Antibody Fv variants against type-2 ice-structuring protein

The starting design was an antibody Fv modelled with both its heavy chain (HC) and light chain (LC) against a loop-rich face of the type-2 ice-structuring protein of Hemitripterus americanus.

Target: QRAPPNCPAGWQPLGDRCIYYETTAMTWALAETNCMKLGGHLASIHSQEEHSFIQTLNAGVVWIGGSACLQAGAWTWSDGTPMNFRSWCSTKPDDVLAACCMQMTAAADQCWDDLPCPASHKSVCAMTF

Starting design: VH: QVQLQESGPGLVKPSETLSLTCTVSGFSIIKYQWHWVRQAPGKGLEWLGVIYGGGSTFYNTPFTSRLTISVDTSKNQFSLKLSSVTAADTAVYYCAREYRQTFDHWGQGTLVTVSS VL: EIVLTQSPDFQSVTPKEKVTITCRASQSVFKNLHWYQQKPDQSPKLLIKHASTLVSGIPSRFSGSGSGTDFTLTINSLEAEDAATYYCQQSIMMPLTFGQGTKLEIK

Here is the predicted structure of the unmutated complex.
Amino acid sequence: QRAPPNCPAGWQPLGDRCIYYETTAMTWALAETNCMKLGGHLASIHSQEEHSFIQTLNAGVVWIGGSACLQAGAWTWSDGTPMNFRSWCSTKPDDVLAACCMQMTAAADQCWDDLPCPASHKSVCAMTF
Amino acid sequence: QVQLQESGPGLVKPSETLSLTCTVSGFSIIKYQWHWVRQAPGKGLEWLGVIYGGGSTFYNTPFTSRLTISVDTSKNQFSLKLSSVTAADTAVYYCAREYRQTFDHWGQGTLVTVSS
Amino acid sequence: EIVLTQSPDFQSVTPKEKVTITCRASQSVFKNLHWYQQKPDQSPKLLIKHASTLVSGIPSRFSGSGSGTDFTLTINSLEAEDAATYYCQQSIMMPLTFGQGTKLEIK
């Protein structure tokens, strides 16, 4: 499966996916709904290569597709893919329901943090063809 | 005080199922991630798999067809079943808690010998 | 799968000497590399988390360094009680993996 990406205008190819950087800040739930309206989900990340690519799109805080709001500590990607890559910051996750949504931080390596879902941030969407 | 303790039969016959339980005291198993790790005599550590408090699991590739990890939140326990065992499954089995990406608490380990 | 390769496999060491153990990852793990000590007939014990952070209660003669693919555990003045097997472990990618171990023995 070497699917070349025929990504929609404004989307960037990454392997068999298209990636979109949404610069409008919104809550995690609205960001997921926005990505779904565009044909995708908040981005899942499955390798260092994917993580590094998303870093080239932004240097700040962005929502990504991880959440544990159904059960504390049970992190899942909103697109249903397995959580096999885990680039958390060294003090994270906190694993509390009040902070059950996942972001990439503004740290140089943009490691992941769990935050309150109502916080407003830019986001990254992904879709698979 | 936080403690993990493995329990189960120390001798299992070939082709049967190895079954172990880890009892957790001092904190709730619903939180954190819970792992099984084994060590064959004279060998290194081998990660077997993880269960989250909600019941989802990831298993190491060689074990995907034989391994089941389960959780009983009412007893604050998680368990391992490994089917179709052979002598190669003889090992000390450890349960461990993952907190902030590290195994910060381990059980004492229990030796399981697979022998006729 | 991320393979962790430790060097050396074994080392016979004299007390008060400096000991260096290396761990090389087959792909970058950033700082998601941890070190454990296992004494005979005991469970592993976490020594160093996230490449370089010393766990509370571990003697300051232990230190860790590295990022990406190349990591080092250092014991700056070996004591007899440090005779053990040492393992590195990566936490960034399932399946989680350990190095093959480095056994230190006292001369």

Numbering is sequential along each chain and follows no antibody scheme; residues without HC or LC belong to the target. LC CDR3 ran along N84 to R86, and HC E98 formed a salt bridge with R86. The rest of HC CDR3 met the stretch from W88 to D94, while HC CDR1 reached G73 and D95, and LC CDR1 touched the helical residue Q48. All structures were predicted, and all effects came from computed interface scores rather than experiments.

1. The replacement HC K31R changed a CDR1 lysine that rested against D95. The variant ranked slightly better and became the running best. The arginine kept that contact and added hydrogen bonds to the backbone of D94 and D95, probably because its guanidinium group offered more reach and more donors toward this acidic loop.

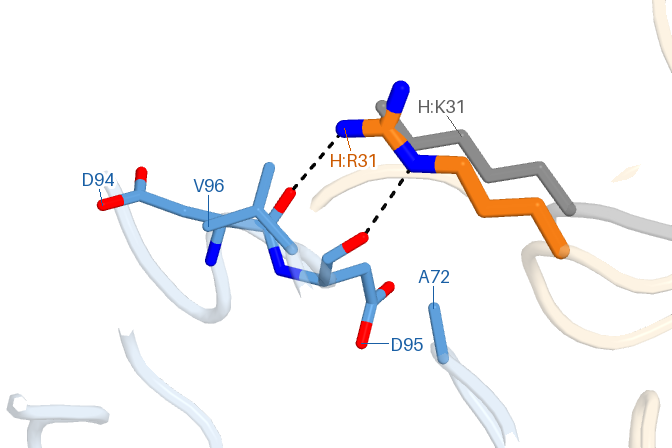
HC K31R beside D94 and D95, with the old side chain in gray, the new one in orange and target residues in blue. Each close-up shows one of several predicted models, with close polar atoms joined by dashes; the text follows the consensus of the predictions, so the two can differ.

2. HC Y52I was combined with LC L96E. The CDR2 tyrosine had brushed G73 to W75, M83 and R86, and the CDR3 leucine had grazed R86. By the score, the pair was inferior to the running best. The isoleucine settled against A74 and the glutamate formed a salt bridge with R86. Losing the aromatic ring or partly burying a charge may have outweighed that bridge, but the two were not separated.

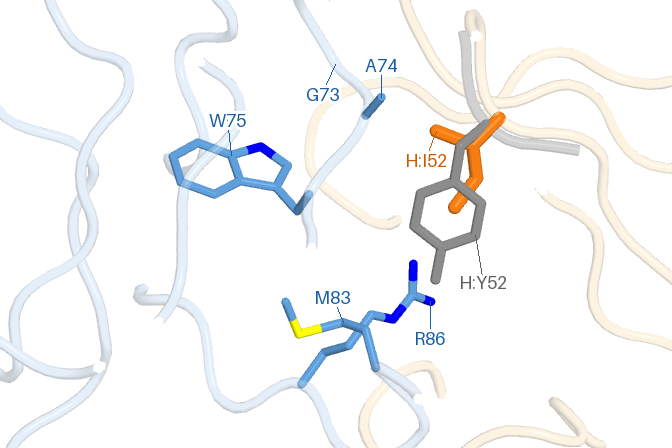
HC Y52I among A74, W75, M83 and R86.

3. This variant joined HC R31K, HC F58I and LC M94F. The arginine had bonded to the D94 and D95 backbone, the CDR2 phenylalanine had leaned on N84, and the CDR3 methionine had lain against N84 and R86. It ranked far worse. The lysine only skimmed Q71 and A72, and the isoleucine M83, while LC F94 kept the backbone bond to N84 and also reached M83. Looser HC contacts may have contributed, though no single replacement could be blamed.

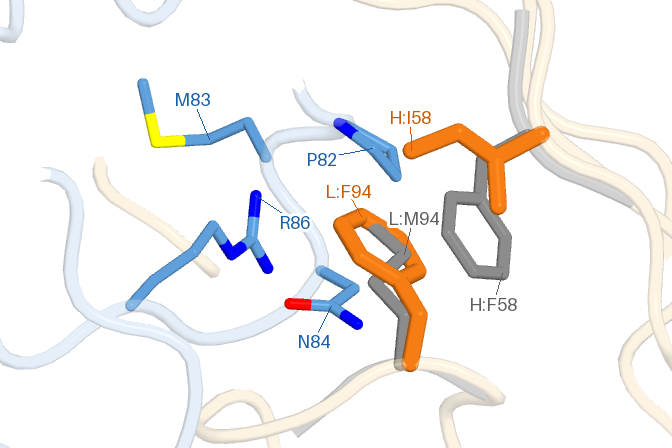
LC M94F and HC F58I near P82, M83, N84 and R86.

4. LC M94F was next made alone, at the methionine beside N84 and R86. The ranking was essentially unchanged, and the methionine stayed. Phenylalanine preserved the packing and the backbone bond to N84, suggesting that either hydrophobic side chain could serve. By itself it did not account for variant 3.

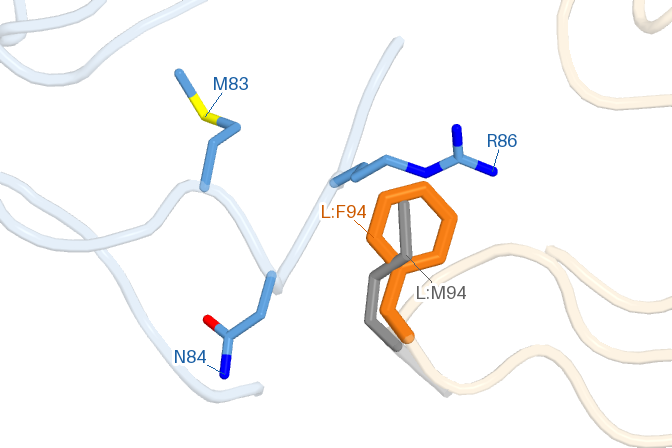
LC M94F beside M83, N84 and R86.

5. HC R31K, HC Q101A and LC I92L came together. The arginine had contacted D94 and D95, the CDR3 glutamine had hydrogen-bonded to the backbone of W88, C89 and K92, and the isoleucine had covered F85 while its backbone paired with R86. The combination was predicted to diminish binding greatly. The Fv could no longer be placed reliably, leaving no contacts to interpret. Loss of the glutamine's amide was one plausible cause.

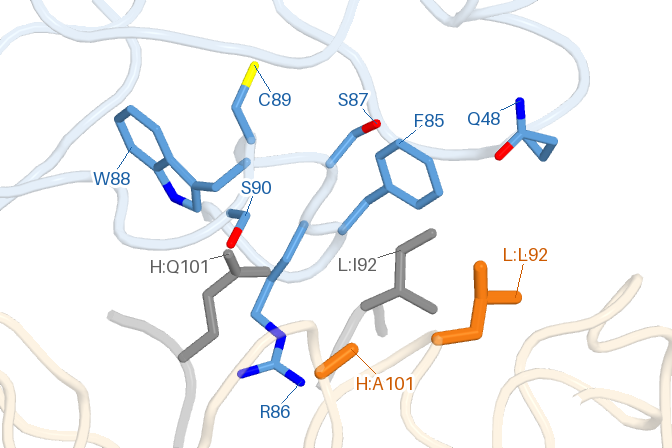
LC I92L and HC Q101A with Q48 and the stretch from F85 to S90.

6. HC R31W put tryptophan in place of the arginine bonded to D94 and D95. This variant ranked worse. The ring lay against A72 instead, and HC R100 lost its hold on T91. The bulky indole may have disturbed the seating of the neighbouring CDR3.

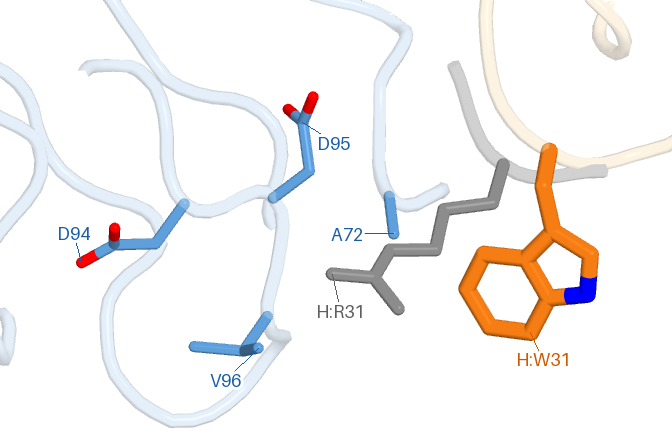
HC R31W with A72, D94, D95 and V96.

7. HC Q33E altered a CDR1 glutamine that hydrogen-bonded to the G73 backbone. The score placed it below the running best. The glutamate lost that bond and sat close to D95. Although similar in shape to an amide, a carboxylate cannot donate a hydrogen bond, and repulsion from the aspartate probably added to the cost.

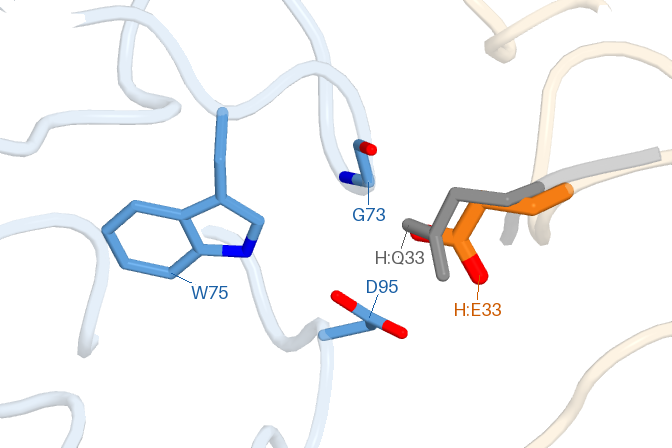
HC Q33E near G73, W75 and D95.

8. HC R31K accompanied HC R100N and LC F30N. HC R31 had contacted D94 and D95, HC R100 had lain along T91 and K92 with a salt bridge to D94, and LC F30 had rested on Q48. Predicted binding stayed about level, and none was carried forward. HC N100 hydrogen-bonded to the T91 and K92 backbone, perhaps offsetting the lost bridge. The other new side chains made only glancing contacts.

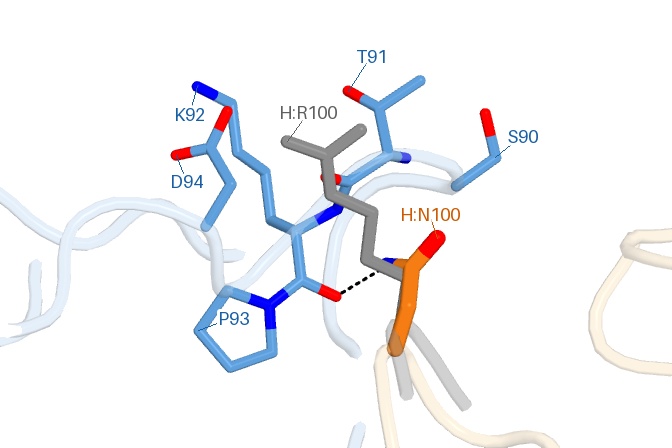
HC R100N alongside S90 to D94.

9. HC R100S alone shortened the arginine that bonded to the T91 backbone and paired with D94. The result was far inferior by the score. The serine bonded to S90 instead, and the Fv shifted on the target, losing HC CDR1 hydrogen bonds to G73 and D95. Serine was apparently too short to keep the T91 contact that arginine and asparagine both made.

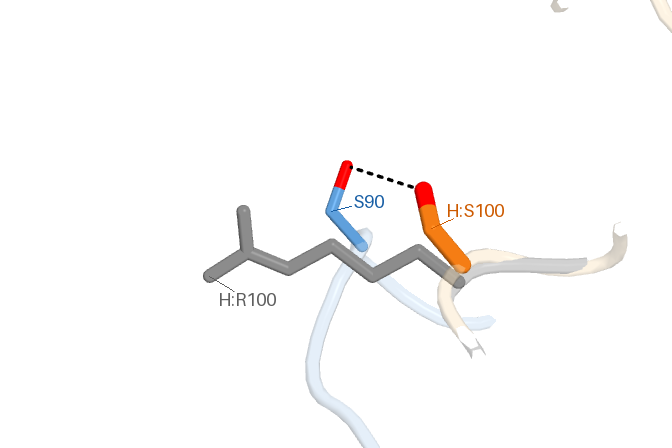
HC R100S near S90, with the old binder laid onto the new pose.

10. HC Q101A and LC F30G trimmed the glutamine bonded to W88, C89 and K92 and the phenylalanine on Q48. Together they were predicted to diminish binding. Neither small residue kept a stable contact with the target. Lost hydrogen bonds and lost packing were both plausible costs, and their shares were unresolved.

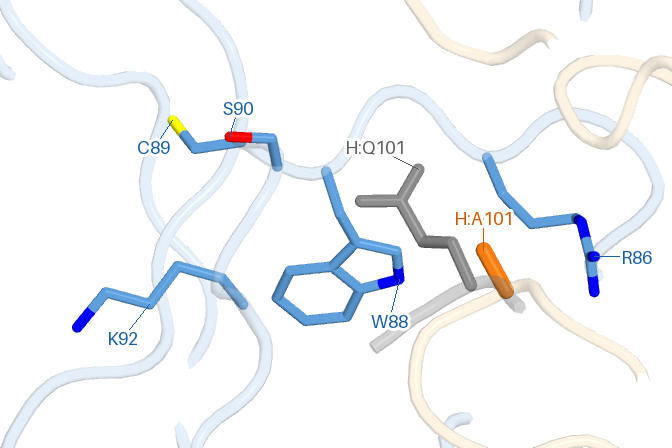
HC Q101A with R86, W88, C89 and K92.

11. LC S91D changed a CDR3 serine whose backbone hydrogen-bonded to R86. It ranked far worse, and the prediction gave no dependable arrangement of the complex. An acid near R86 might seem attractive, but the original bond used the main chain, and R86 already paired with HC E98. A larger, charged side chain may simply not have fitted.

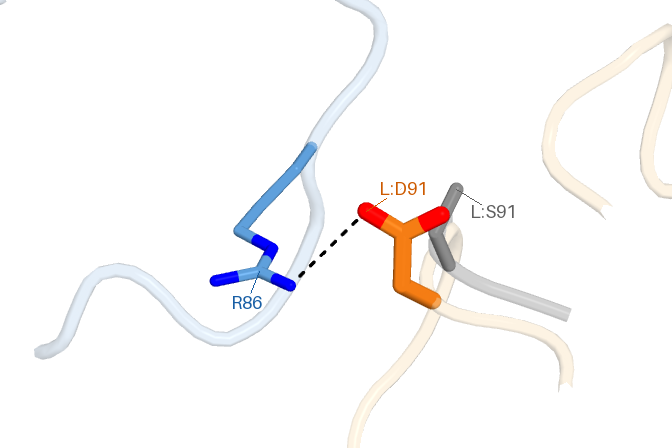
LC S91D beside R86.

12. With HC R31L, leucine replaced the arginine at D94 and D95. The variant ranked about the same and was not kept. Leucine only grazed A72 and D95, while HC Y32 moved against D95. The arginine's hydrogen bonds therefore seemed to be worth little, which also pointed to bulk as the trouble with tryptophan.

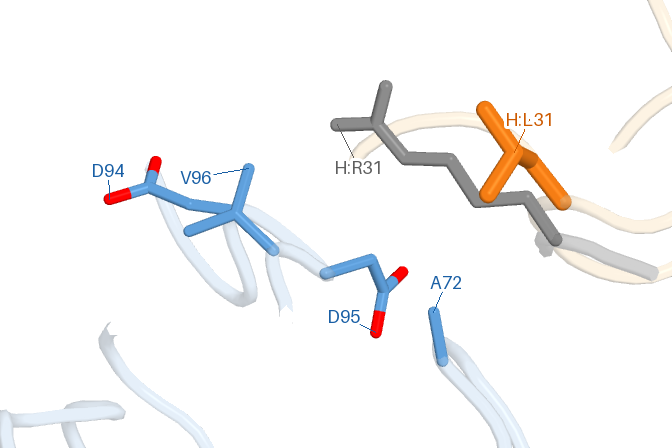
HC R31L with A72, D94, D95 and V96.

13. HC T102H changed a CDR3 threonine that had no lasting contact with the target. Slightly superior by the score, this variant became the running best. The histidine made no lasting contact either, but HC R100 gained a bond to the P93 backbone, and HC Q101 exchanged its bonds to C89 and K92 for bonding to the R86 backbone. The benefit was possibly indirect, through the shape of the loop.

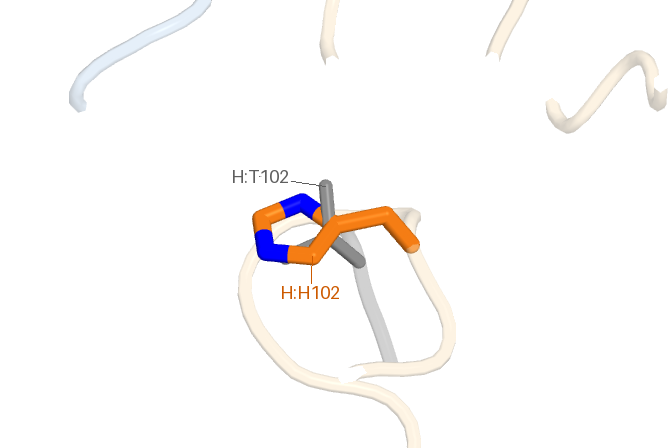
HC T102H, with no target residue close enough to be drawn.

14. HC R31K and HC F58I were applied to this new background, where the arginine bonded to the D95 backbone and the phenylalanine lay against P82 and N84. The pair was predicted to boost binding slightly and was carried forward. The restored lysine touched A72, the isoleucine kept the phenylalanine's partners, and HC Y32 gained a backbone bond to G73. Both replacements had appeared in variant 3, with LC M94F and without HC H102, so their effect seemed to depend on context.

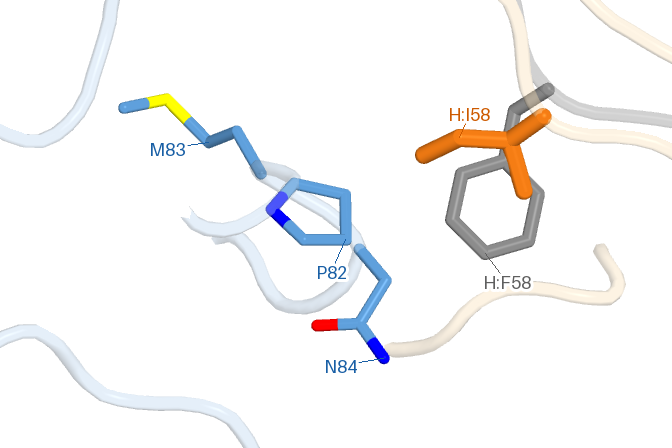
HC F58I beside P82, M83 and N84.

15. HC I30N, LC S28Y and LC F30N altered both CDR1 loops. The isoleucine had rested on Q71, the serine had brushed Q48, and the phenylalanine had lain against Q48. The variant ranked better and became the running best. LC Y28 took over the packing at Q48, LC N30 hydrogen-bonded to D109, and HC N30 only skimmed Q71. The LC pair may have kept an aromatic ring on the helix while adding a polar contact, though no replacement was isolated.

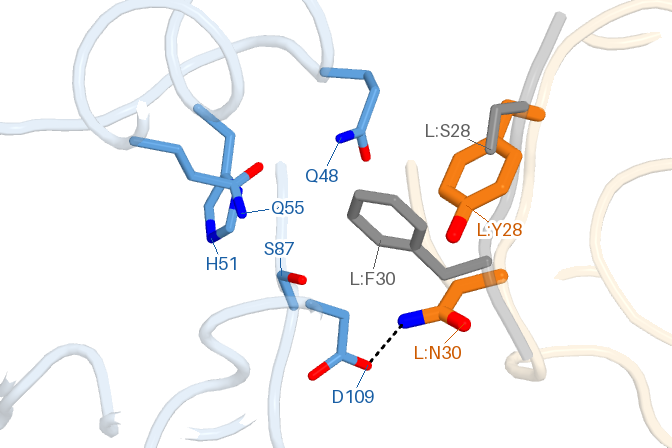
LC F30N and LC S28Y with Q48, H51, S87 and D109.

16. HC H102Q exchanged the CDR3 histidine, which had no persistent target partner. The variant was inferior by the score, so histidine remained. Glutamine also found no partner, and HC R100 lost contacts with T91 and K92. This supported the inference that the position acted through its neighbours in the loop.

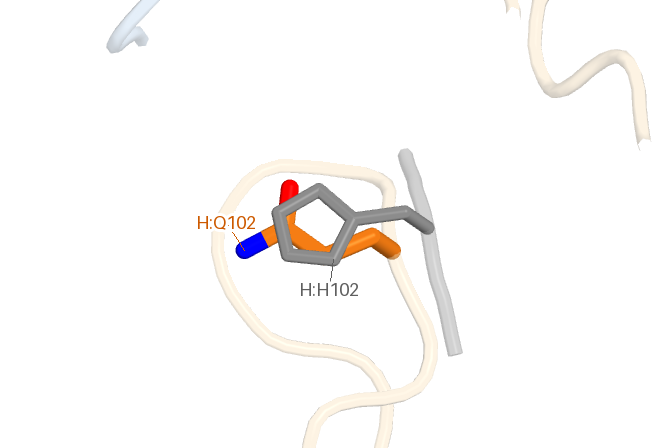
HC H102Q, with no target residue within drawing range.

17. LC H50S was paired with LC I92W. The CDR2 histidine had lain against S90 and bonded to its backbone, and the isoleucine had contacted F85 and the R86 backbone. Predicted binding diminished sharply, and no trustworthy placement of the Fv emerged. Serine may have given up the S90 contact, or tryptophan may have crowded the backbone pairing at R86.

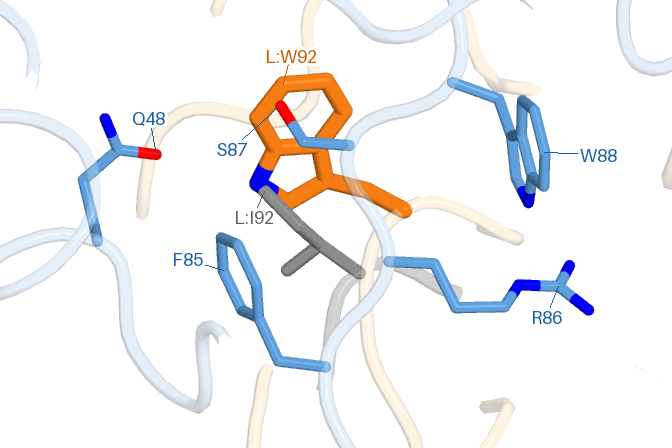
LC I92W near Q48, F85, R86 and W88.

18. HC Y32H replaced a CDR1 tyrosine lying against D95. The ranking hardly moved, and the tyrosine was retained. Histidine kept the packing and added a hydrogen bond to D95. That bond may have done little more than replace bonds to water.

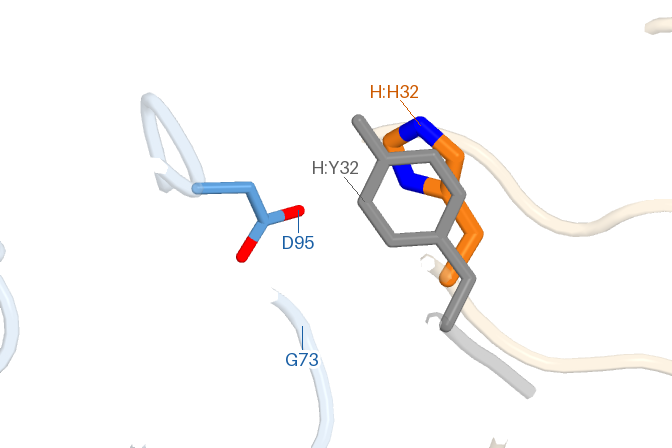
HC Y32H beside G73 and D95.

The overall best was variant 15, which ranked far better than the starting design and had a confidently predicted interface. It carried HC I30N, HC F58I, HC T102H, LC S28Y and LC F30N, with HC position 31 back at its original lysine.

Final design: VH: QVQLQESGPGLVKPSETLSLTCTVSGFSINKYQWHWVRQAPGKGLEWLGVIYGGGSTIYNTPFTSRLTISVDTSKNQFSLKLSSVTAADTAVYYCAREYRQHFDHWGQGTLVTVSS VL: EIVLTQSPDFQSVTPKEKVTITCRASQYVNKNLHWYQQKPDQSPKLLIKHASTLVSGIPSRFSGSGSGTDFTLTINSLEAEDAATYYCQQSIMMPLTFGQGTKLEIK

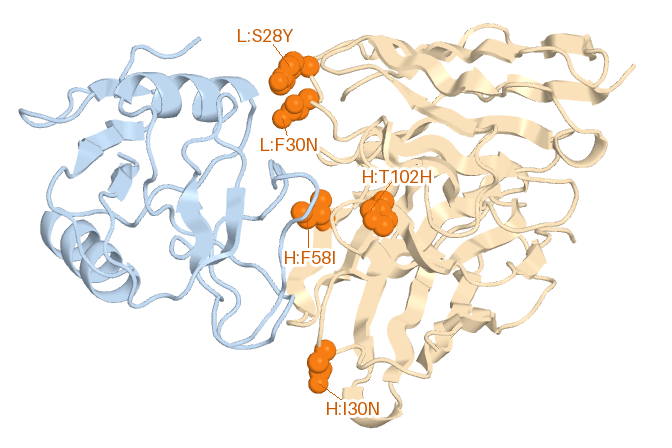
The whole final complex, with the target in pale blue, the binder in pale orange and side chains that differ from the start as orange spheres.

The predictions favored a binder that hydrogen-bonded to the target's loop backbone from M83 to P93 and met its charges at specific points. In HC CDR3, that meant an acid at 98 for R86, arginine at 100 for T91 and D94 (asparagine was tolerated in one combination), and glutamine at 101 for the backbone around W88, with histidine preferred at 102. LC S91, LC I92 and LC M94 supplied main-chain bonds to R86 and N84, with a small neutral side chain at the first and hydrophobic ones at the others. HC Q33, HC Y52 and LC H50 added polar contacts to the backbone of G73, M83 and S90, respectively.

At the edges, the best-ranked combination placed an aromatic ring on Q48, an amide beside D109 and a hydrophobic side chain against N84. HC position 31 accepted lysine, arginine or leucine with little difference. The predictions disfavored acids at HC 33 and LC 91, tryptophan at HC 31 and serine at HC 100, as well as every combination that replaced HC Y52, HC Q101 or LC I92. An extra salt bridge or hydrogen bond did not by itself ensure stronger predicted binding.